Side-chain swaps in a minibinder against a MarR family regulator

The target is a DNA-binding transcriptional regulator of the MarR family, from Actinomycetes. The site is almost entirely helical and mixes hydrophobic side chains with arginines and glutamines.

Target sequence: MSDQPPFGATPAWALIRALREYTELSERVVDLTGAAHGLHRTDMRTLSLLMRRQAQGLVTTPSDLSRILGLSSASTTALVDRMERQGHAQRTRSETDRRSVSISHTDSAAQEGRALFVPIAQHTMRHLSQFTDEELETAVRVLQAATAAMADAERELGEGGRPQTSGS

Starting minibinder, 76 residues long: DAKELAEMYLKYLKKNDPESYEKVMKYYEKLIKEIKEERKKKGHHHHGDLEEAIEEAEEKVIDTVLWYFAAFLLGL

Folding the sequences together gives this model.
């Protein structure tokens, strides 16, 4: 009877370990990068959100930021004020509705993002360049499965947070 | 380089998340239209204007796609 491989020696467990290590290191890289440029993690998340929504053709209001970031209206105003002072974000009023305000990133913020993230992406692609398109596509399918598992867990936790009827 | 990174990620999106891919491509088309209109407003109508608008739009899309990639890589 042949011995089974040690726990954690299978490719699936090696992958899970690699994901954990990647996640932990990426969090440290974000913190170090932000600190080097005077940006808080929340500032970087807000910039990422603004750029993504603009690319999707969506207009972003302070109410959208408050809802998505989980911040009070006052905290959202303070965040936008700080980012505007720093030159990372700007407010634009609607010409047809003077009470309507949109929030967008500045060109300066986009250029800073390139400086922050291009080196990280270049290091990543240099290490990934040894793989074929098929190998990379397979890795993406594996990551999508991991994401789906987390989405299932998130949904179950959200449902468990709702009031439940007794005796059901 | 940055362009190659963005093209690789866009290739993935087209195959595996076509909704996101289409949103990025619509953004690219909108940028080209806006840049061309700005150049027309300033009176620039020579042979290289379209190519310059395309390059400028590509740089903005590259920045956006790299932020997408960074958000995925770094938990932003």

All structures and binding effects here are inferred by computation, not observed in experiments. Each mutant is built on and compared with the reference, meaning the best design so far.

Let's talk about W67D. The binder's W67, on helix 3, lies against target residues L47, S48, M51, G113 and F117. The swap is predicted to hurt binding. No reliable bound structure emerges, probably because a small, charged aspartate cannot cover this largely nonpolar patch.

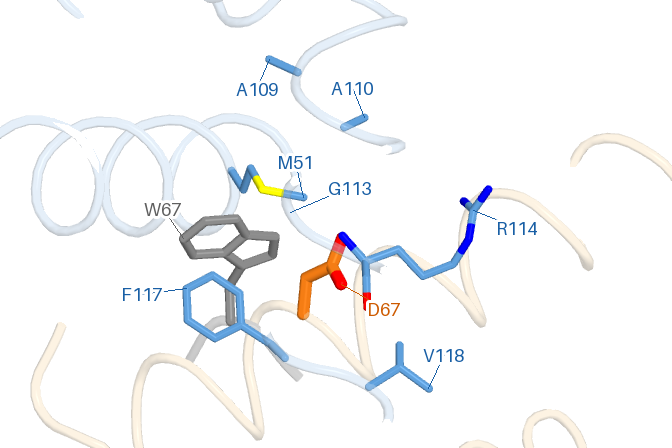
W67D, with the old side chain in gray, the new in orange, and target residues including M51, G113 and F117 in blue. In every panel, a dashed line is a polar contact in that particular model; the description keeps to bonds found in a majority of the models.

A2M lengthens a helix 1 residue that only grazes the target's R114 and V118. Against the reference in predicted binding, the advantage goes to the reference. The mutant's placement is uncertain, and alanine's faint contacts do not explain why.

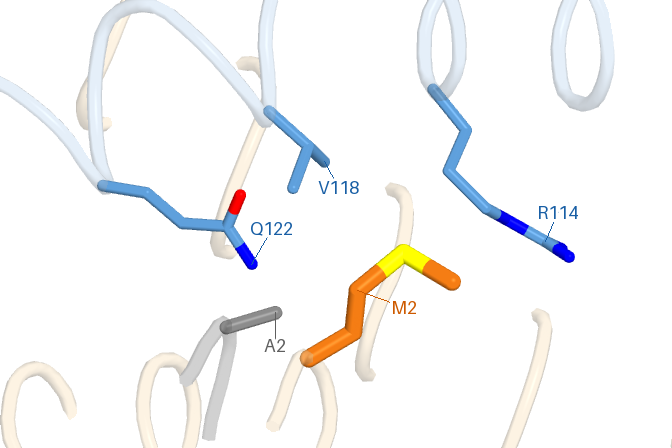
A2M beside target residues R114, V118 and Q122.

L74P replaces a helix 3 leucine nestled among the target's S26, V30, F117 and I120. In summary, it is a predicted setback. The complex cannot be modelled with confidence. Proline lacks a backbone NH and may distort the end of the helix.

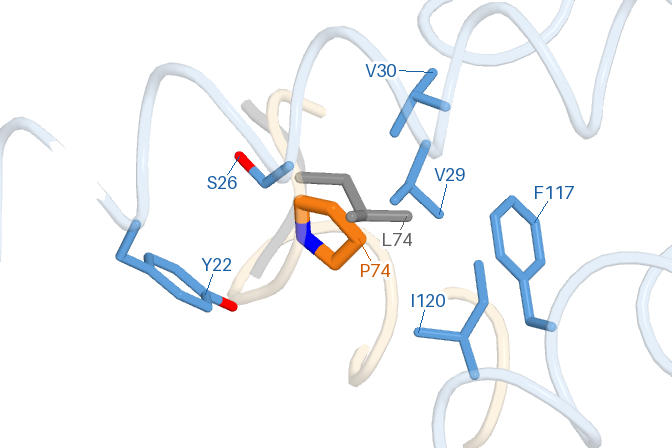
L74P with target residues S26, V30, F117 and I120.

D63E extends the helix 3 aspartate that forms a salt bridge with the target's R114. It is expected to weaken binding. No clear binding mode appears even though the charge is kept, which suggests that side-chain length matters.

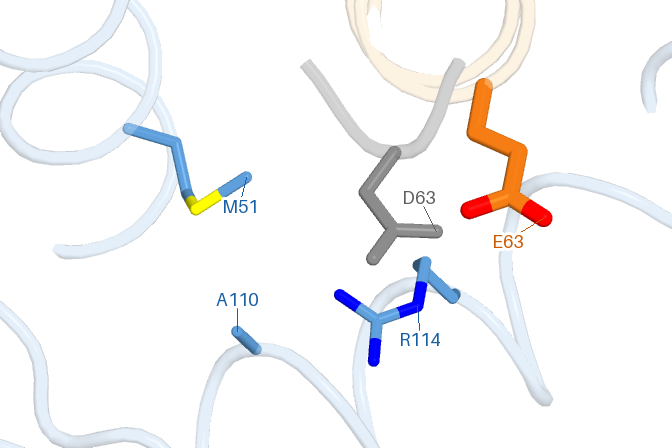
D63E near target residues M51, A110 and R114.

D63N turns that same partner of the target's R114 into an amide. Assessed by computation, the mutant underperforms the reference. Its contacts are unresolved, but asparagine is about the size of aspartate, so the missing charge is the likely cause.

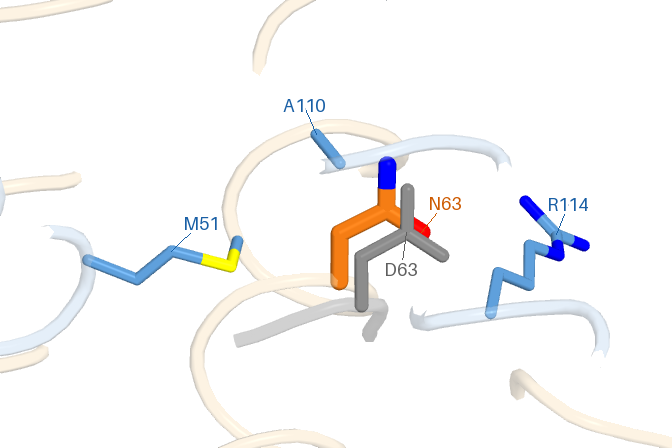
D63N near target residues M51, A110 and R114.

D1E/L73V changes the binder's first residue, which brushes the target's Q122, and a helix 3 leucine that meets the target's Y22 through packing and a backbone hydrogen bond. If the binder takes on both, its engagement will likely be impaired. There is no dependable structure, and neither swap can be singled out.

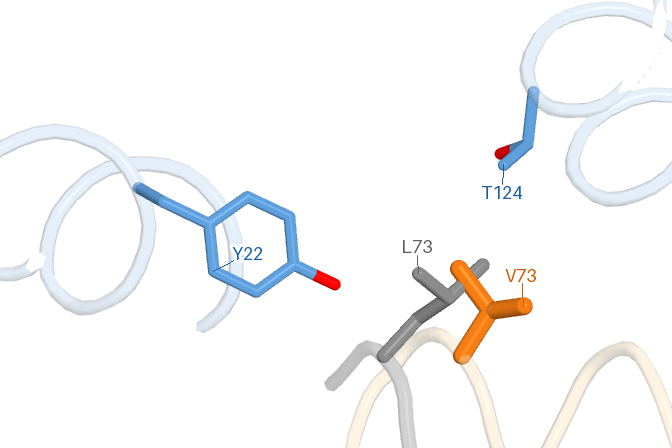
L73V with target residues Y22 and T124.

Let's talk about W67V/L73I, which alters the tryptophan lying against the target's M51 and F117 and the leucine on its Y22. The pair is predicted to hurt binding, and leaves the binder's position unclear. Losing the large ring would fit the W67D result, though L73I may contribute.

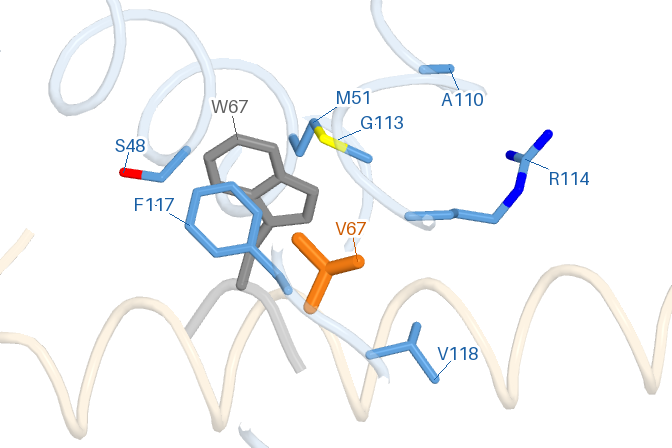
W67V among target residues including S48, M51 and F117.

F72D puts an acid in place of a helix 3 phenylalanine that rests on the target's L143. Against the reference, the predicted advantage goes to the mutant by a wide margin, and it becomes the new reference.

D72 itself makes no lasting target contact. Elsewhere, the binder's E59 gains a salt bridge to the target's R114, D63 meets Q111, and W67 hydrogen-bonds to the backbone of A110. Backbone hydrogen bonds to the target's Y22 and R41 disappear. Removing the bulky ring may let helix 3 settle better into the site.

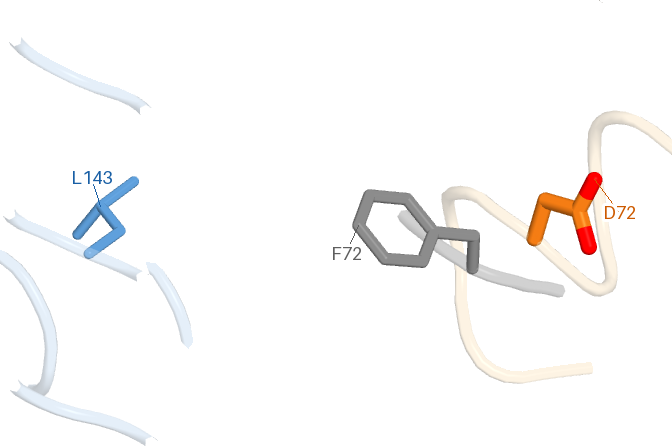
F72D with target residue L143.

D63N now comes on top of F72D, where the aspartate touches the target's A110 and Q111 and pairs with R114. Assessed in this setting, the mutant is predicted to fall far short of the reference. Again there is no convincing bound arrangement, pointing to a need for the negative charge.

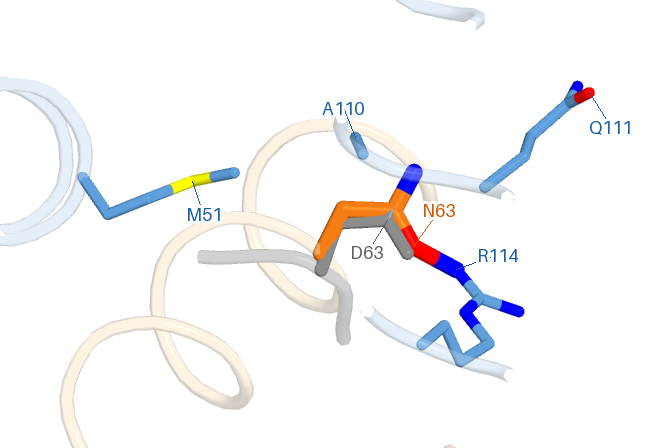
D63N with target residues M51, A110, Q111 and R114.

K23A trims a helix 2 lysine that hardly reaches the target's A55 and Q56. It is expected to improve binding, and is carried forward. The alanine sits against Q56, although a salt bridge from the binder's K60 to the target's D107 is lost. A nonpolar group probably fits this spot better than a long, charged one.

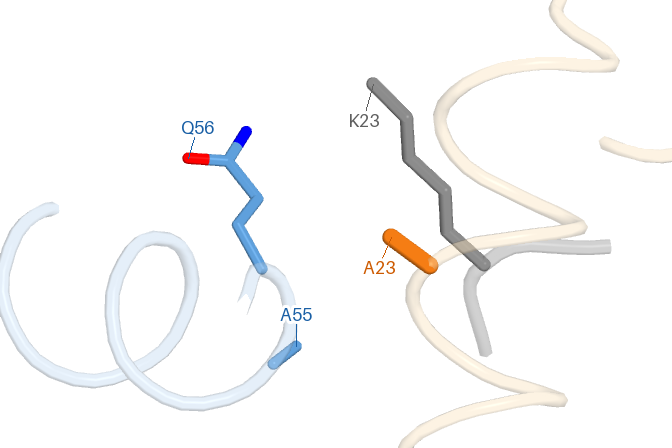
K23A beside target residues A55 and Q56.

Y27Q/I62Q replaces a helix 2 tyrosine lying on the target's Q54 and A55, and a helix 3 isoleucine that skims its R114. In the computed assessment, the mutant badly underperforms the reference. Q27 holds no consistent contact, while Q62 still skims R114. The binder's F69 and A71 leave the target's F117 and R52, as L73 picks up Y22 and T124. Lost aromatic packing may be responsible, but I62Q could also unsettle the binder's fold.

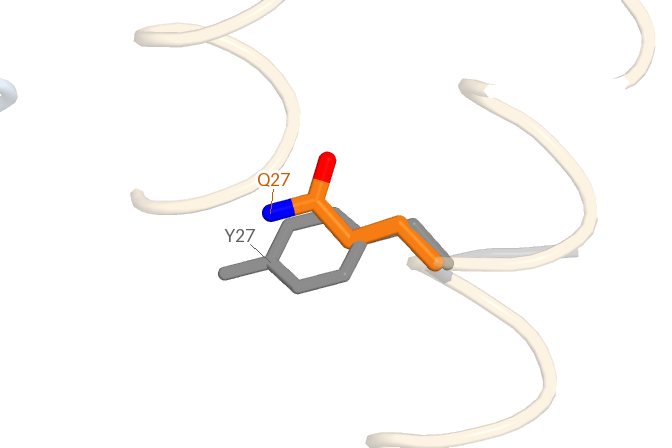
Y27Q, with the old binder laid onto the new pose and no target residue close enough to draw.

A23I/L74Y enlarges both the alanine on the target's Q56 and the leucine against its V30, F117 and I120. With these swaps, the binder's predicted engagement is enhanced, and both join F72D in the reference.

I23 reaches A55 as well as Q56, and Y74 keeps the leucine's partners. The binder's K60 regains its salt bridge with D107, while F69 loses touch with the target's F117. Fuller packing is a plausible reason, though the gain cannot be assigned to either swap alone.

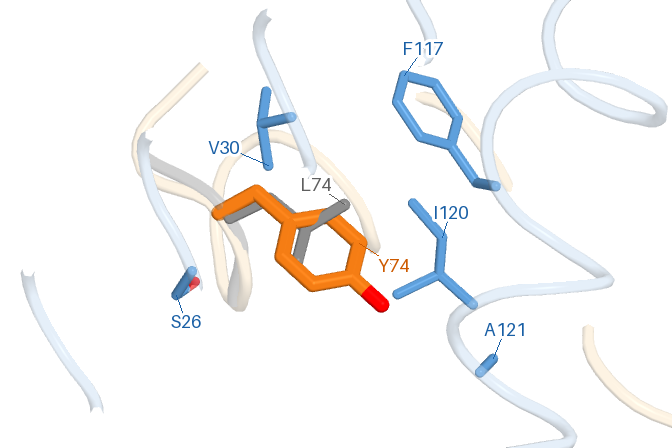
L74Y among target residues including V30, F117 and I120.

Let's talk about D1N, at the binder's tip, where aspartate lightly touches the target's V118 and Q122. It makes little difference to predicted binding, so the reference stays. Asparagine has the same glancing contacts, suggesting that this side-chain charge matters little.

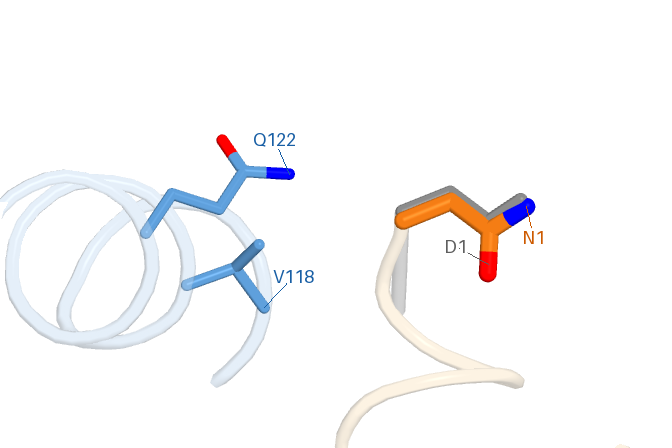
D1N near target residues V118 and Q122.

Y68Q exchanges a helix 3 tyrosine that leans on the target's R52. Against the reference in predicted binding, it is roughly a tie, and the swap is not kept. The binder's Q68 and S20 both hydrogen-bond to R52, while its Y27, K60 and A71 lose interactions with the target's Q54, D107 and R52, respectively. The gains and losses may simply cancel.

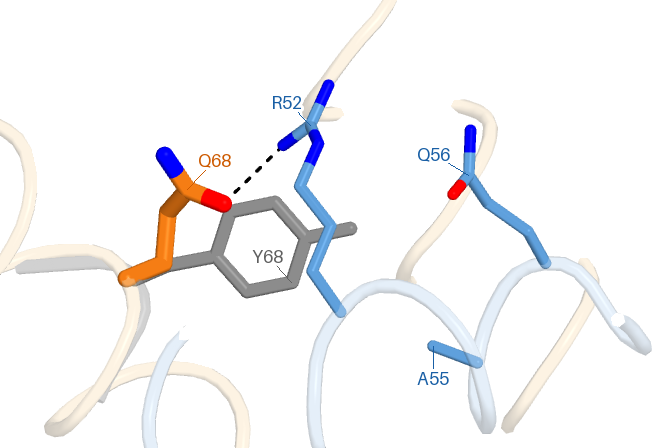
Y68Q with target residues R52, A55 and Q56.

Y27I/W67Q changes two aromatics. The binder's Y27 now hydrogen-bonds to the target's Q54 and lies against Q54 and A55. W67 is surrounded by the target's M44, L47, S48, M51, A110, G113, L116 and F117, and bonds to the A110 backbone. In summary, the pair is a large predicted setback. No trustworthy complex results, plausibly because glutamine underfills the tryptophan's pocket, though Y27I may share the blame.

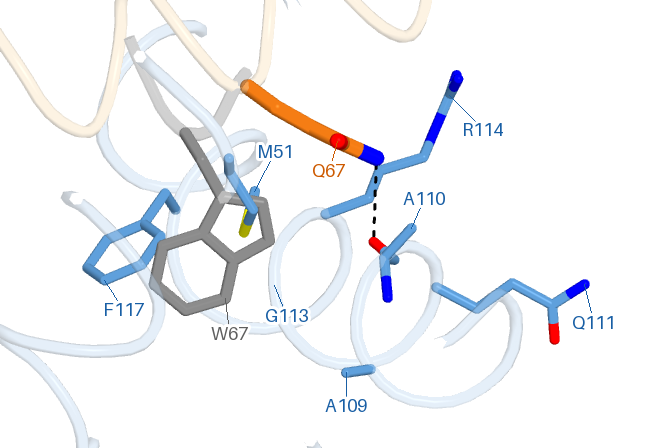
W67Q among target residues including M51, A110 and F117.

W67S/Y68Q replaces that same tryptophan along with the tyrosine on the target's R52. It is expected to weaken binding sharply, and the binder cannot be placed reliably. Since Y68Q alone is about neutral, W67S is the likely cause, with serine leaving most of the pocket empty.

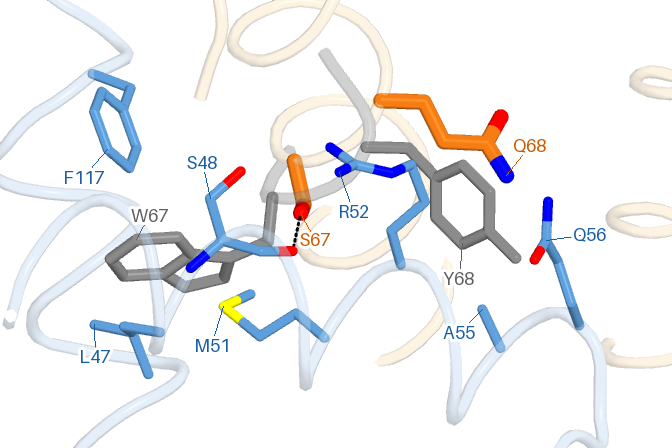
W67S/Y68Q with target residues including M51, R52 and F117.

D63Y/W67D changes the aspartate paired with the target's R114 and the tryptophan in the neighboring pocket. Assessed by computation, the mutant trails far behind the reference. Its contacts remain undetermined, but giving up both the salt bridge and the ring fits the earlier losses at each position.

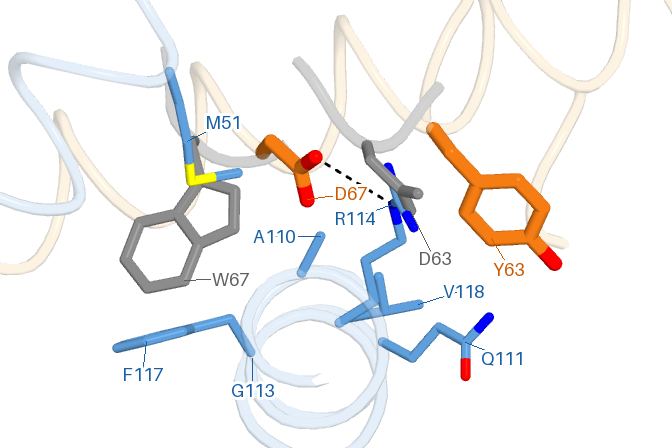
D63Y/W67D with target residues including M51, A110, R114 and F117.

The best design overall is the A23I/L74Y mutant, which differs from the start by K23I/F72D/L74Y and ranks far above it in predicted binding.

Its sequence: DAKELAEMYLKYLKKNDPESYEIVMKYYEKLIKEIKEERKKKGHHHHGDLEEAIEEAEEKVIDTVLWYFAADLYGL

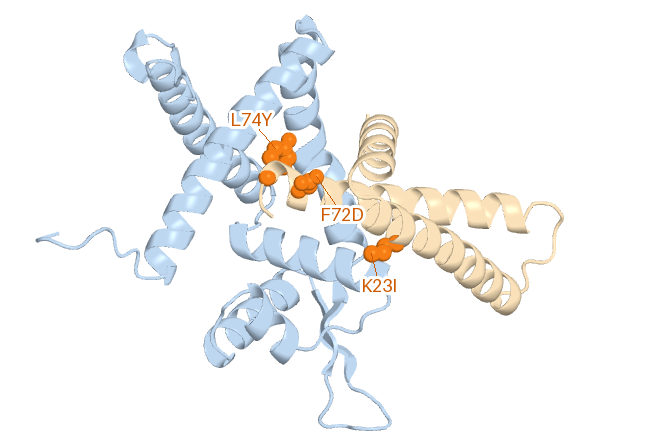
The final complex, with the target in pale blue, the binder in pale orange, and side chains that differ from the start as orange spheres.

For this target, the predictions favor an interface built around binder helix 3. Tryptophan at 67 fills the pocket by the target's M51 and F117, and aspartate at 63 pairs with its R114, supported by the binder's E59. Position 74 suits a bulky residue, leucine or tyrosine, against the target's V30, F117 and I120. On helix 2, they favor a nonpolar residue at 23 and probably tyrosine at 27, although that tyrosine is only ever changed alongside another residue.

Binder position 68 accepts tyrosine or glutamine, position 1 accepts aspartate or asparagine, and position 72 does much better with aspartate than with phenylalanine, despite giving up a contact. The predictions argue against shrinking W67, lengthening or neutralizing D63, and placing proline at 74 or methionine at 2.